# Mutating a minibinder against an OmpA-like domain

The target is a bacterial OmpA-like domain-containing protein.

Target sequence: MDLASLRIQFAFDDYSLSTKAKENLEKLATWMSKNPNEKIQIEGHTCDIGTSEYNLALGERRANSAKKYLEGLGISPARISTISYGEERPAVPNTDENNRSKNRRDEFVKIK

Starting binder: SPPPTAKRLKRLIKLKQKFRQEYIDELKNNPNISEEEAAEARDMVEYYKEEIAAFKARLAALQ

Predicted starting complex, target first:
Amino acid sequence: MDLASLRIQFAFDDYSLSTKAKENLEKLATWMSKNPNEKIQIEGHTCDIGTSEYNLALGERRANSAKKYLEGLGISPARISTISYGEERPAVPNTDENNRSKNRRDEFVKIK
Amino acid sequence: SPPPTAKRLKRLIKLKQKFRQEYIDELKNNPNISEEEAAEARDMVEYYKEEIAAFKARLAALQ
Repeated sequence: MDLASLRIQFAFDDYSLSTKAKENLEKLATWMSKNPNEKIQIEGHTCDIGTSEYNLALGERRANSAKKYLEGLGISPARISTISYGEERPAVPNTDENNRSKNRRDEFVKIK
Repeated sequence: SPPPTAKRLKRLIKLKQKFRQEYIDELKNNPNISEEEAAEARDMVEYYKEEIAAFKARLAALQ
């Protein structure tokens, strides 16, 4: 399972989970259930619209939305941590709306 | 993604403290809070307490 393929996207200024995001989180939860010693960190990310401080908080809210959903699927809270990068680690340059939409995302990283 | 720097850890600690306080305030000040919402908020207060301690330990290790 490549966790990078399970990244989830968000609408502008939004931290609610789309249907597609929920599908990816269900796949992630299945993998975590099959691999009970694995822990993950959810990285919350934004595009560059808004202040740095606002976006740091928005990234944390996006990561928390995913965490909460995984916990509702039965994953122990102890296996899930969050970190926000706000706008500071774009996946692609924030040159246009198409690219900005790609940056509005959570990433999932295995941790020890 | 690469591990956070000391400067970023400080910002993240402040952020997690802010979120923890928001849940504390929700418990204290929301007269319409449901039991399910209150239980979630109590869990998040404890989650952020543990996260703040962990991030402070990481910061101390870099300094």

Every structure and every effect on binding described here is a computer prediction, not a measurement.

## R8T+F19L+R42K

Problem: Is predicted binding gained or reduced with the binder mutations R8T+F19L+R42K?

Solution: Neither; it's about the same, and the starting design remains the baseline. In the binder's first helix, T8 keeps arginine's contact with target Y85, but loses both the salt bridge to E88 and the unfavorable proximity to R89. L19 only grazes a target patch that phenylalanine covers. Position 42, in the second helix, has no lasting contact either way. New contacts, including binder Y47 with target N64, may offset the losses.

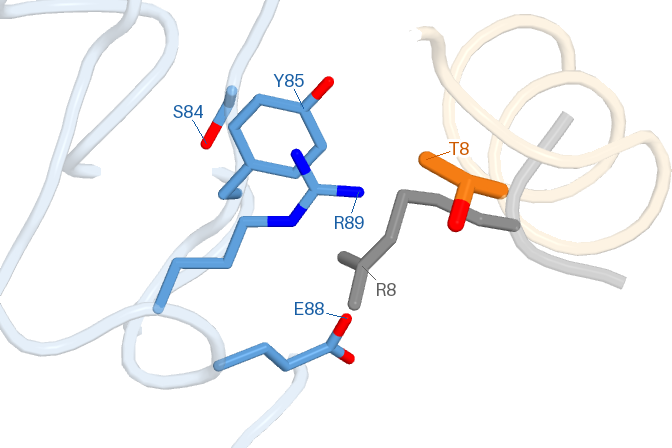
R8T near target Y85, E88 and R89, with the old side chain gray, the new one orange and target residues blue. In every panel, a dashed line is a polar contact in that particular model; the text goes by what most predictions agree on, which may be fewer bonds.

## F19L

Problem: Does predicted binding survive F19L intact when it comes alone?

Solution: No, it weakens, and the baseline stays. Binder F19 lies across A57, E60 and R61 on a target helix, and the leucine variant cannot be placed reliably. Leucine may be too short for this patch, although the previous candidate tolerates it alongside other mutations.

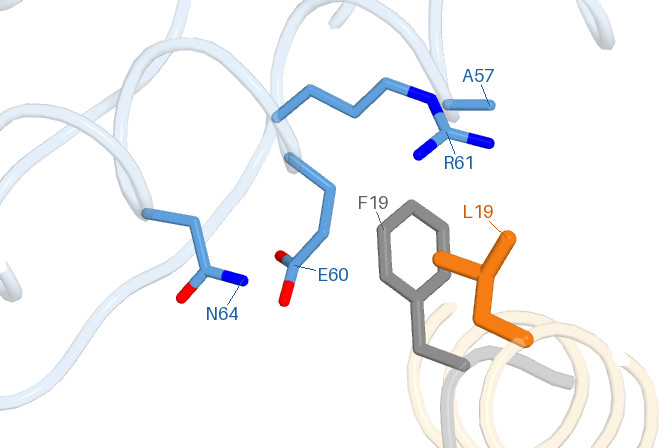
F19L beside target A57, E60, R61 and N64.

## Y47K

Problem: Is Y47K predicted to be harmful or helpful?

Solution: Very harmful, apparently, so it is dropped. Y47, in the binder's second helix, rests against target K67 and hydrogen-bonds to T82, including its backbone. The variant's binding geometry is uncertain, but lysine plausibly fails by removing the ring and bringing a positive charge near K67.

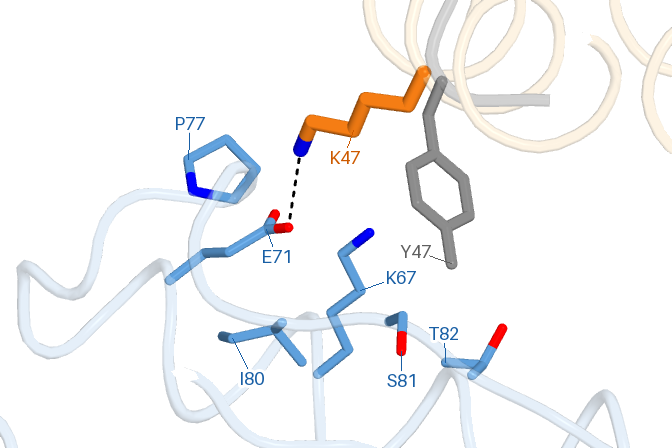
Y47K among target K67, P77, I80 and T82.

## E40Y

Problem: Is the E40Y variant predicted to bind the target more strongly?

Solution: Yes, it appears to, and it becomes the baseline. In the binder's second helix, E40 touches target K68 and forms a salt bridge with it. Tyrosine keeps the contact without the charge, perhaps by lying along the lysine's hydrocarbon stem. Elsewhere, binder R8 gains a hydrogen bond to the backbone of target S84 while binder P2 loses one to target R89, so the source of the gain is unclear.

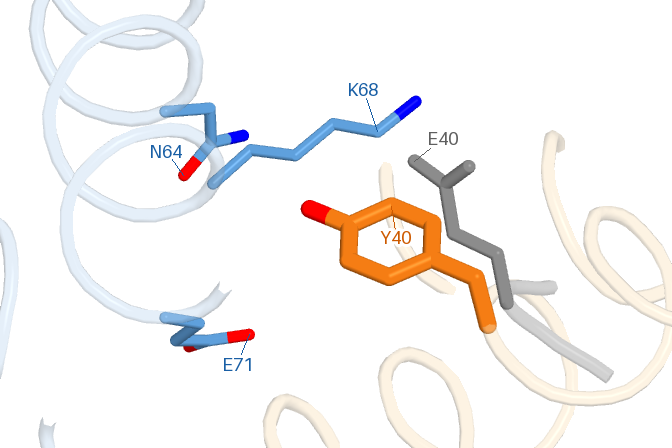
E40Y beside target N64, K68 and E71.

## A54Y

Problem: Is predicted binding gained or reduced with A54Y?

Solution: Reduced, and the baseline holds. Neither alanine nor tyrosine at this second-helix position makes a stable contact with the target, so the contacts don't explain the loss.

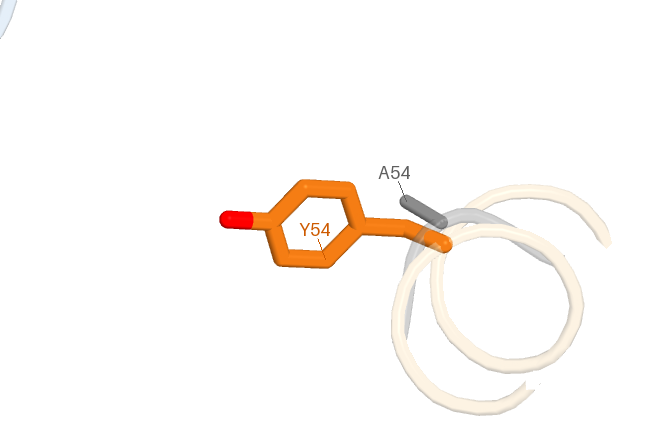
A54Y, with no target residue close enough to draw.

## F19M+Y47W+A54Y

Problem: Does predicted binding survive F19M+Y47W+A54Y intact?

Solution: Yes, and it improves, so all three mutations join the baseline. Binder M19 covers target A57, E60 and R61, as phenylalanine does. Binder W47 gives up tyrosine's hydrogen bonds to target T82, but lies against K67, P77 and T82 and hydrogen-bonds to the backbone of P77 and I80. Binder Y54 just brushes target S81 and I111.

Tryptophan's broader footprint is a tempting explanation, but this candidate isolates none of the mutations. It does show that a mutation unfavorable alone, A54Y, can be part of a better combination.

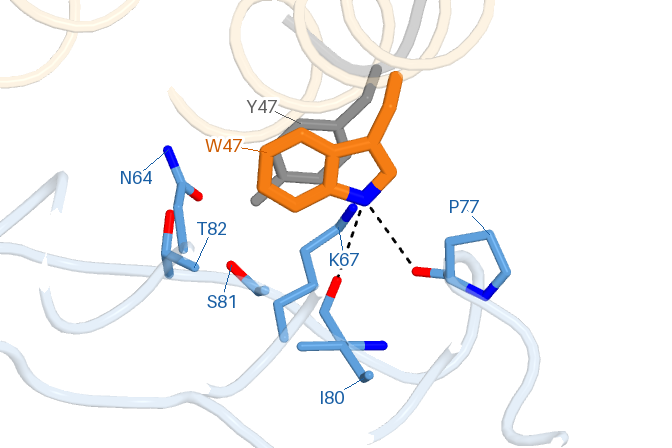
Y47W among target K67, P77, I80 and T82.

## L12S+W47R+E51D

Problem: Is L12S+W47R+E51D predicted to be harmful or helpful?

Solution: Very harmful, apparently, and none of it is kept. In the baseline, L12 of the binder's first helix touches I83 and S84 on a target strand, and E51 of the second hydrogen-bonds to S81 and the T82 backbone. No dependable binding arrangement emerges for the variant. Arginine at 47 echoes the earlier lysine, and aspartate may be too short to reach the strand, but the blame cannot be assigned.

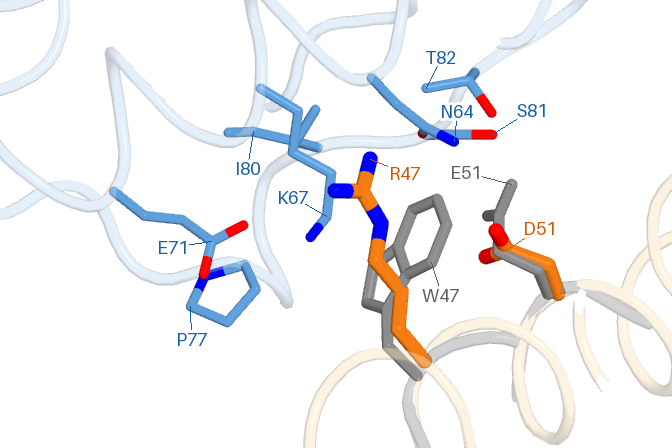
W47R and E51D, overlaid on the baseline's pose, near target K67, P77, S81 and T82.

## S1I

Problem: Is the S1I variant predicted to bind the target more strongly?

Solution: No, it appears to bind far more weakly, and serine stays. At the tip of the binder's opening loop, S1 hydrogen-bonds to target E43. Isoleucine has no hydroxyl and leans on target Y85 instead, while binder P2 loses its backbone hydrogen bond to target R89, regained in the current baseline. These polar links probably hold the loop in place.

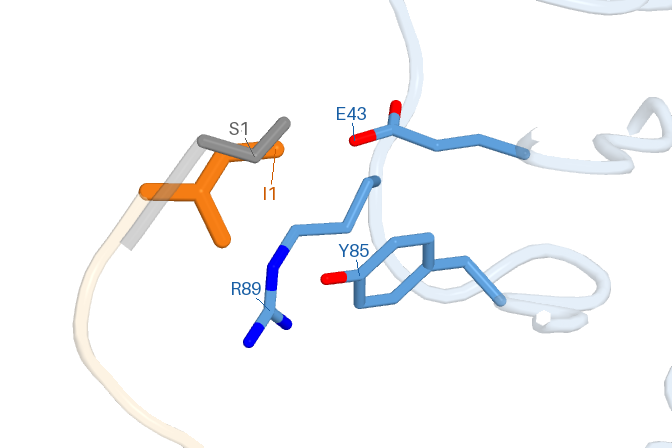
S1I near target E43, Y85 and R89.

## L12A

Problem: Is predicted binding gained or reduced with L12A?

Solution: Gained, and L12A enters the baseline. Where leucine presses against target I83 and S84, alanine only skims I83, and binder R8 also loses some contact with target E88. Lost contacts don't explain a gain; possibly the smaller side chain lets the helix settle more comfortably against the strand.

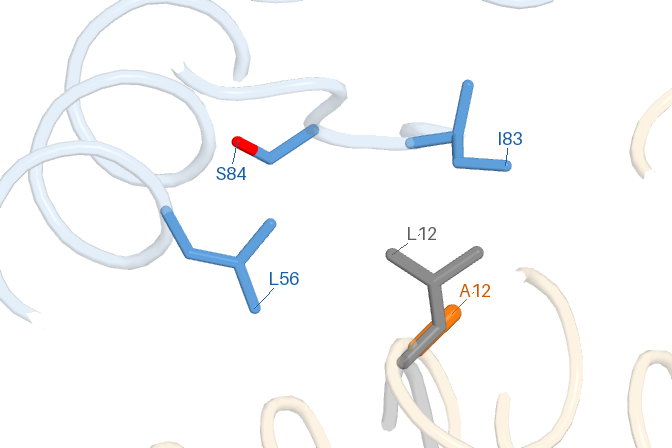
L12A beside target L56, I83 and S84.

## E22K

Problem: Does predicted binding survive E22K intact?

Solution: No, it weakens sharply, so the baseline is unchanged. E22, in the binder's first helix, forms a salt bridge with target R61. The variant's placement is unreliable, but swapping an attraction for a repulsion is a likely cause.

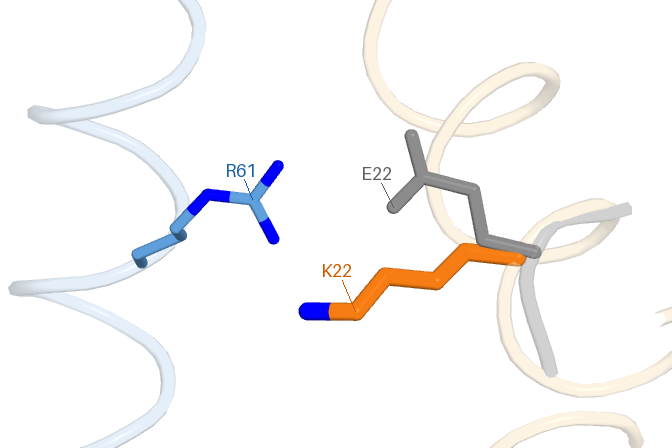
E22K, overlaid on the baseline's pose, near target R61.

## Y40D

Problem: Is Y40D predicted to be harmful or helpful?

Solution: Neither, apparently, and Y40 stays. Aspartate replaces the ring's contact with target K68 with a salt bridge, while binder E22 loses its bridge to target R61. Position 40 therefore seems not to require a ring, though why aspartate matches tyrosine when the original glutamate falls short is unclear.

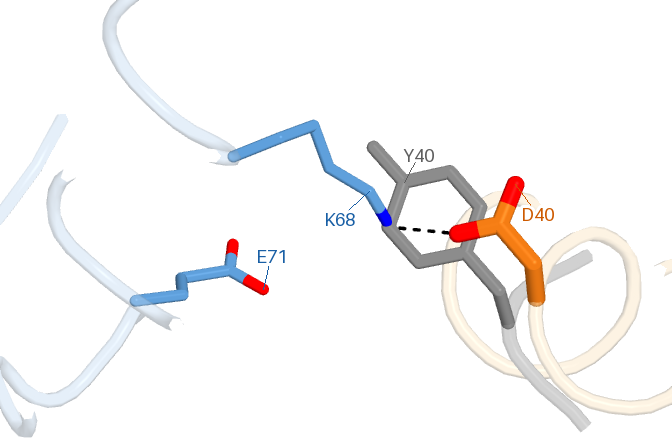
Y40D beside target K68 and E71.

## L15T

Problem: Is the L15T variant predicted to bind the target more strongly?

Solution: No, it appears to bind much more weakly and is set aside. L15, in the binder's first helix, nestles against target L56, A57 and E60. The variant has no trustworthy docked structure. Threonine is shorter, more polar and less suited to helices, so it probably covers this largely nonpolar spot poorly.

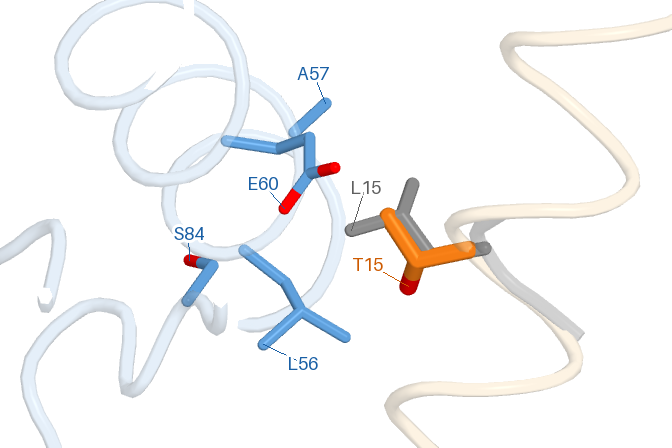
L15T, overlaid on the baseline's pose, near target L56, A57 and E60.

## M44I

Problem: Is predicted binding gained or reduced with M44I?

Solution: Neither; it's essentially unchanged, and the baseline keeps M44. In the binder's second helix, methionine lightly touches target N64 and K67, whereas isoleucine sits firmly against N64. Binder D43 gains a salt bridge to target K68 but nears the like-charged E71. Binder E22 loses its bridge, and M19 and W47 each lose some contact. The changes seem to cancel.

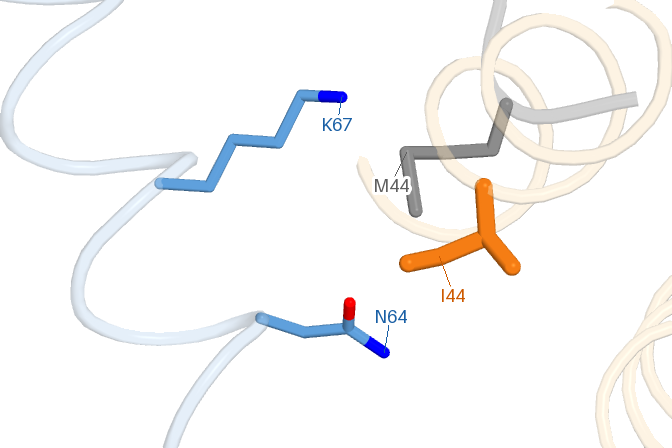
M44I beside target N64 and K67.

## Y48R

Problem: Does predicted binding survive Y48R intact?

Solution: No, it weakens greatly, and tyrosine stays. Y48, in the binder's second helix, lies against target E60 and hydrogen-bonds to E60 and N64. Arginine could in principle pair with E60, yet the variant finds no convincing position on the target. The site seems to favor a rigid ring with a hydroxyl over a flexible positive side chain.

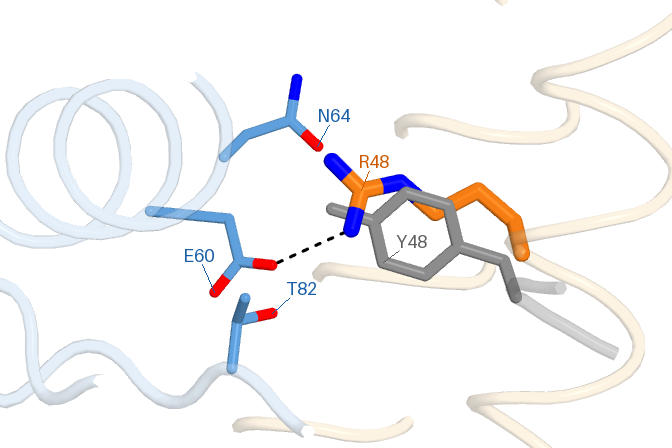
Y48R near target E60, N64 and T82.

## F55L

Problem: Is F55L predicted to be harmful or helpful?

Solution: Harmful, apparently, so it is not carried forward. F55, late in the binder's second helix, reaches the nonpolar side chain of target I83. The smaller leucine makes no consistent target contact, and closer contact between binder A12 and I83 does not seem to compensate.

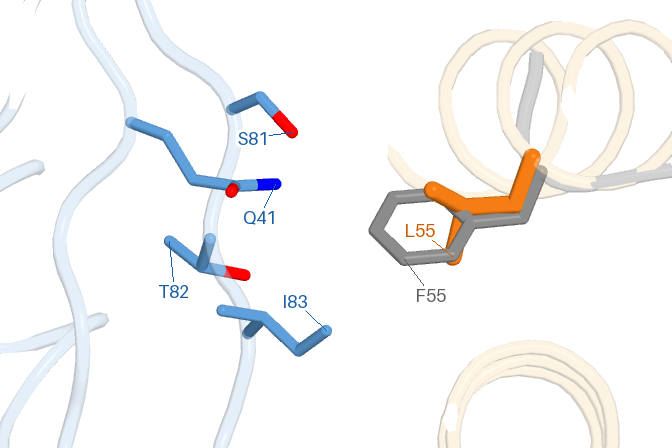
F55L near target Q41, S81, T82 and I83.

## R8Y+M44E+Y48L

Problem: Is the R8Y+M44E+Y48L variant predicted to bind the target more strongly?

Solution: No, it appears to bind far more weakly, and the baseline stands. Binder Y8 trades the salt bridge to target E88 for a hydrogen bond and touches Y85 and R89. Binder E44 gains salt bridges to target K67 and K68. However, L48 loses tyrosine's contacts, and binder L15 and M19 lose part of their hold on the target helix. Losing Y48 is a plausible cause, given Y48R, but it is not isolated here.

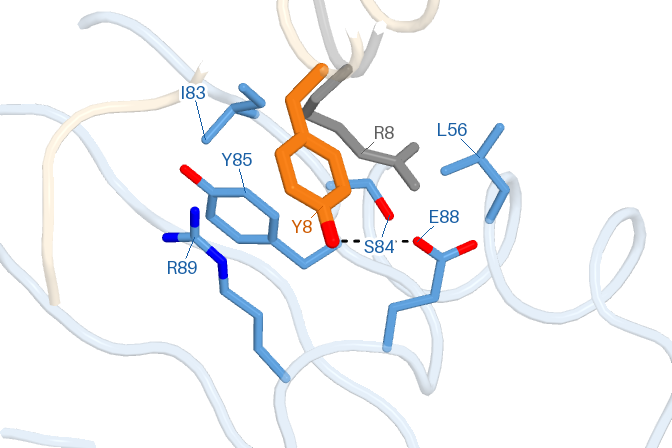
R8Y near target Y85, E88 and R89.

## What this target wants

The best design carries L12A+F19M+E40Y+Y47W+A54Y. It is predicted to bind far better than the start, with a confidently modelled interface.

Final binder: SPPPTAKRLKRAIKLKQKMRQEYIDELKNNPNISEEEAAYARDMVEWYKEEIAYFKARLAALQ

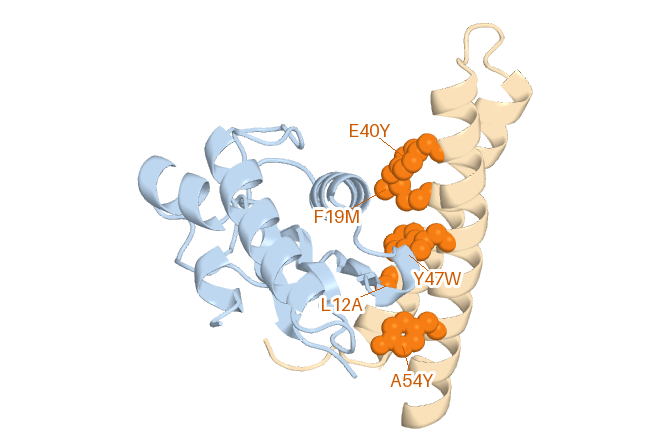
The final complex, with the target pale blue, the binder pale orange and side chains that differ from the start as orange spheres.

Along the target's helix, the predictions favor nonpolar cover from binder L15 and a long or aromatic side chain at 19, with Y48 hydrogen-bonding to target E60 and N64. Toward the target's strand, they favor a large aromatic at binder position 47, phenylalanine at 55 and a small alanine at 12.

Polar contacts complete the modelled interface: binder S1 with target E43, binder R8 and R11 with target E88, binder K16 with target E60 and T82, binder E22 with target R61, and binder E51 with target S81 and T82. Of these binder residues, only S1 and E22 are tested alone. Positions 40 and 44 are more forgiving, accepting tyrosine or aspartate, and methionine or isoleucine, respectively.

The predictions disfavor positive charges at binder positions 22, 47 and 48, isoleucine in place of S1, and smaller replacements for L15 or F55.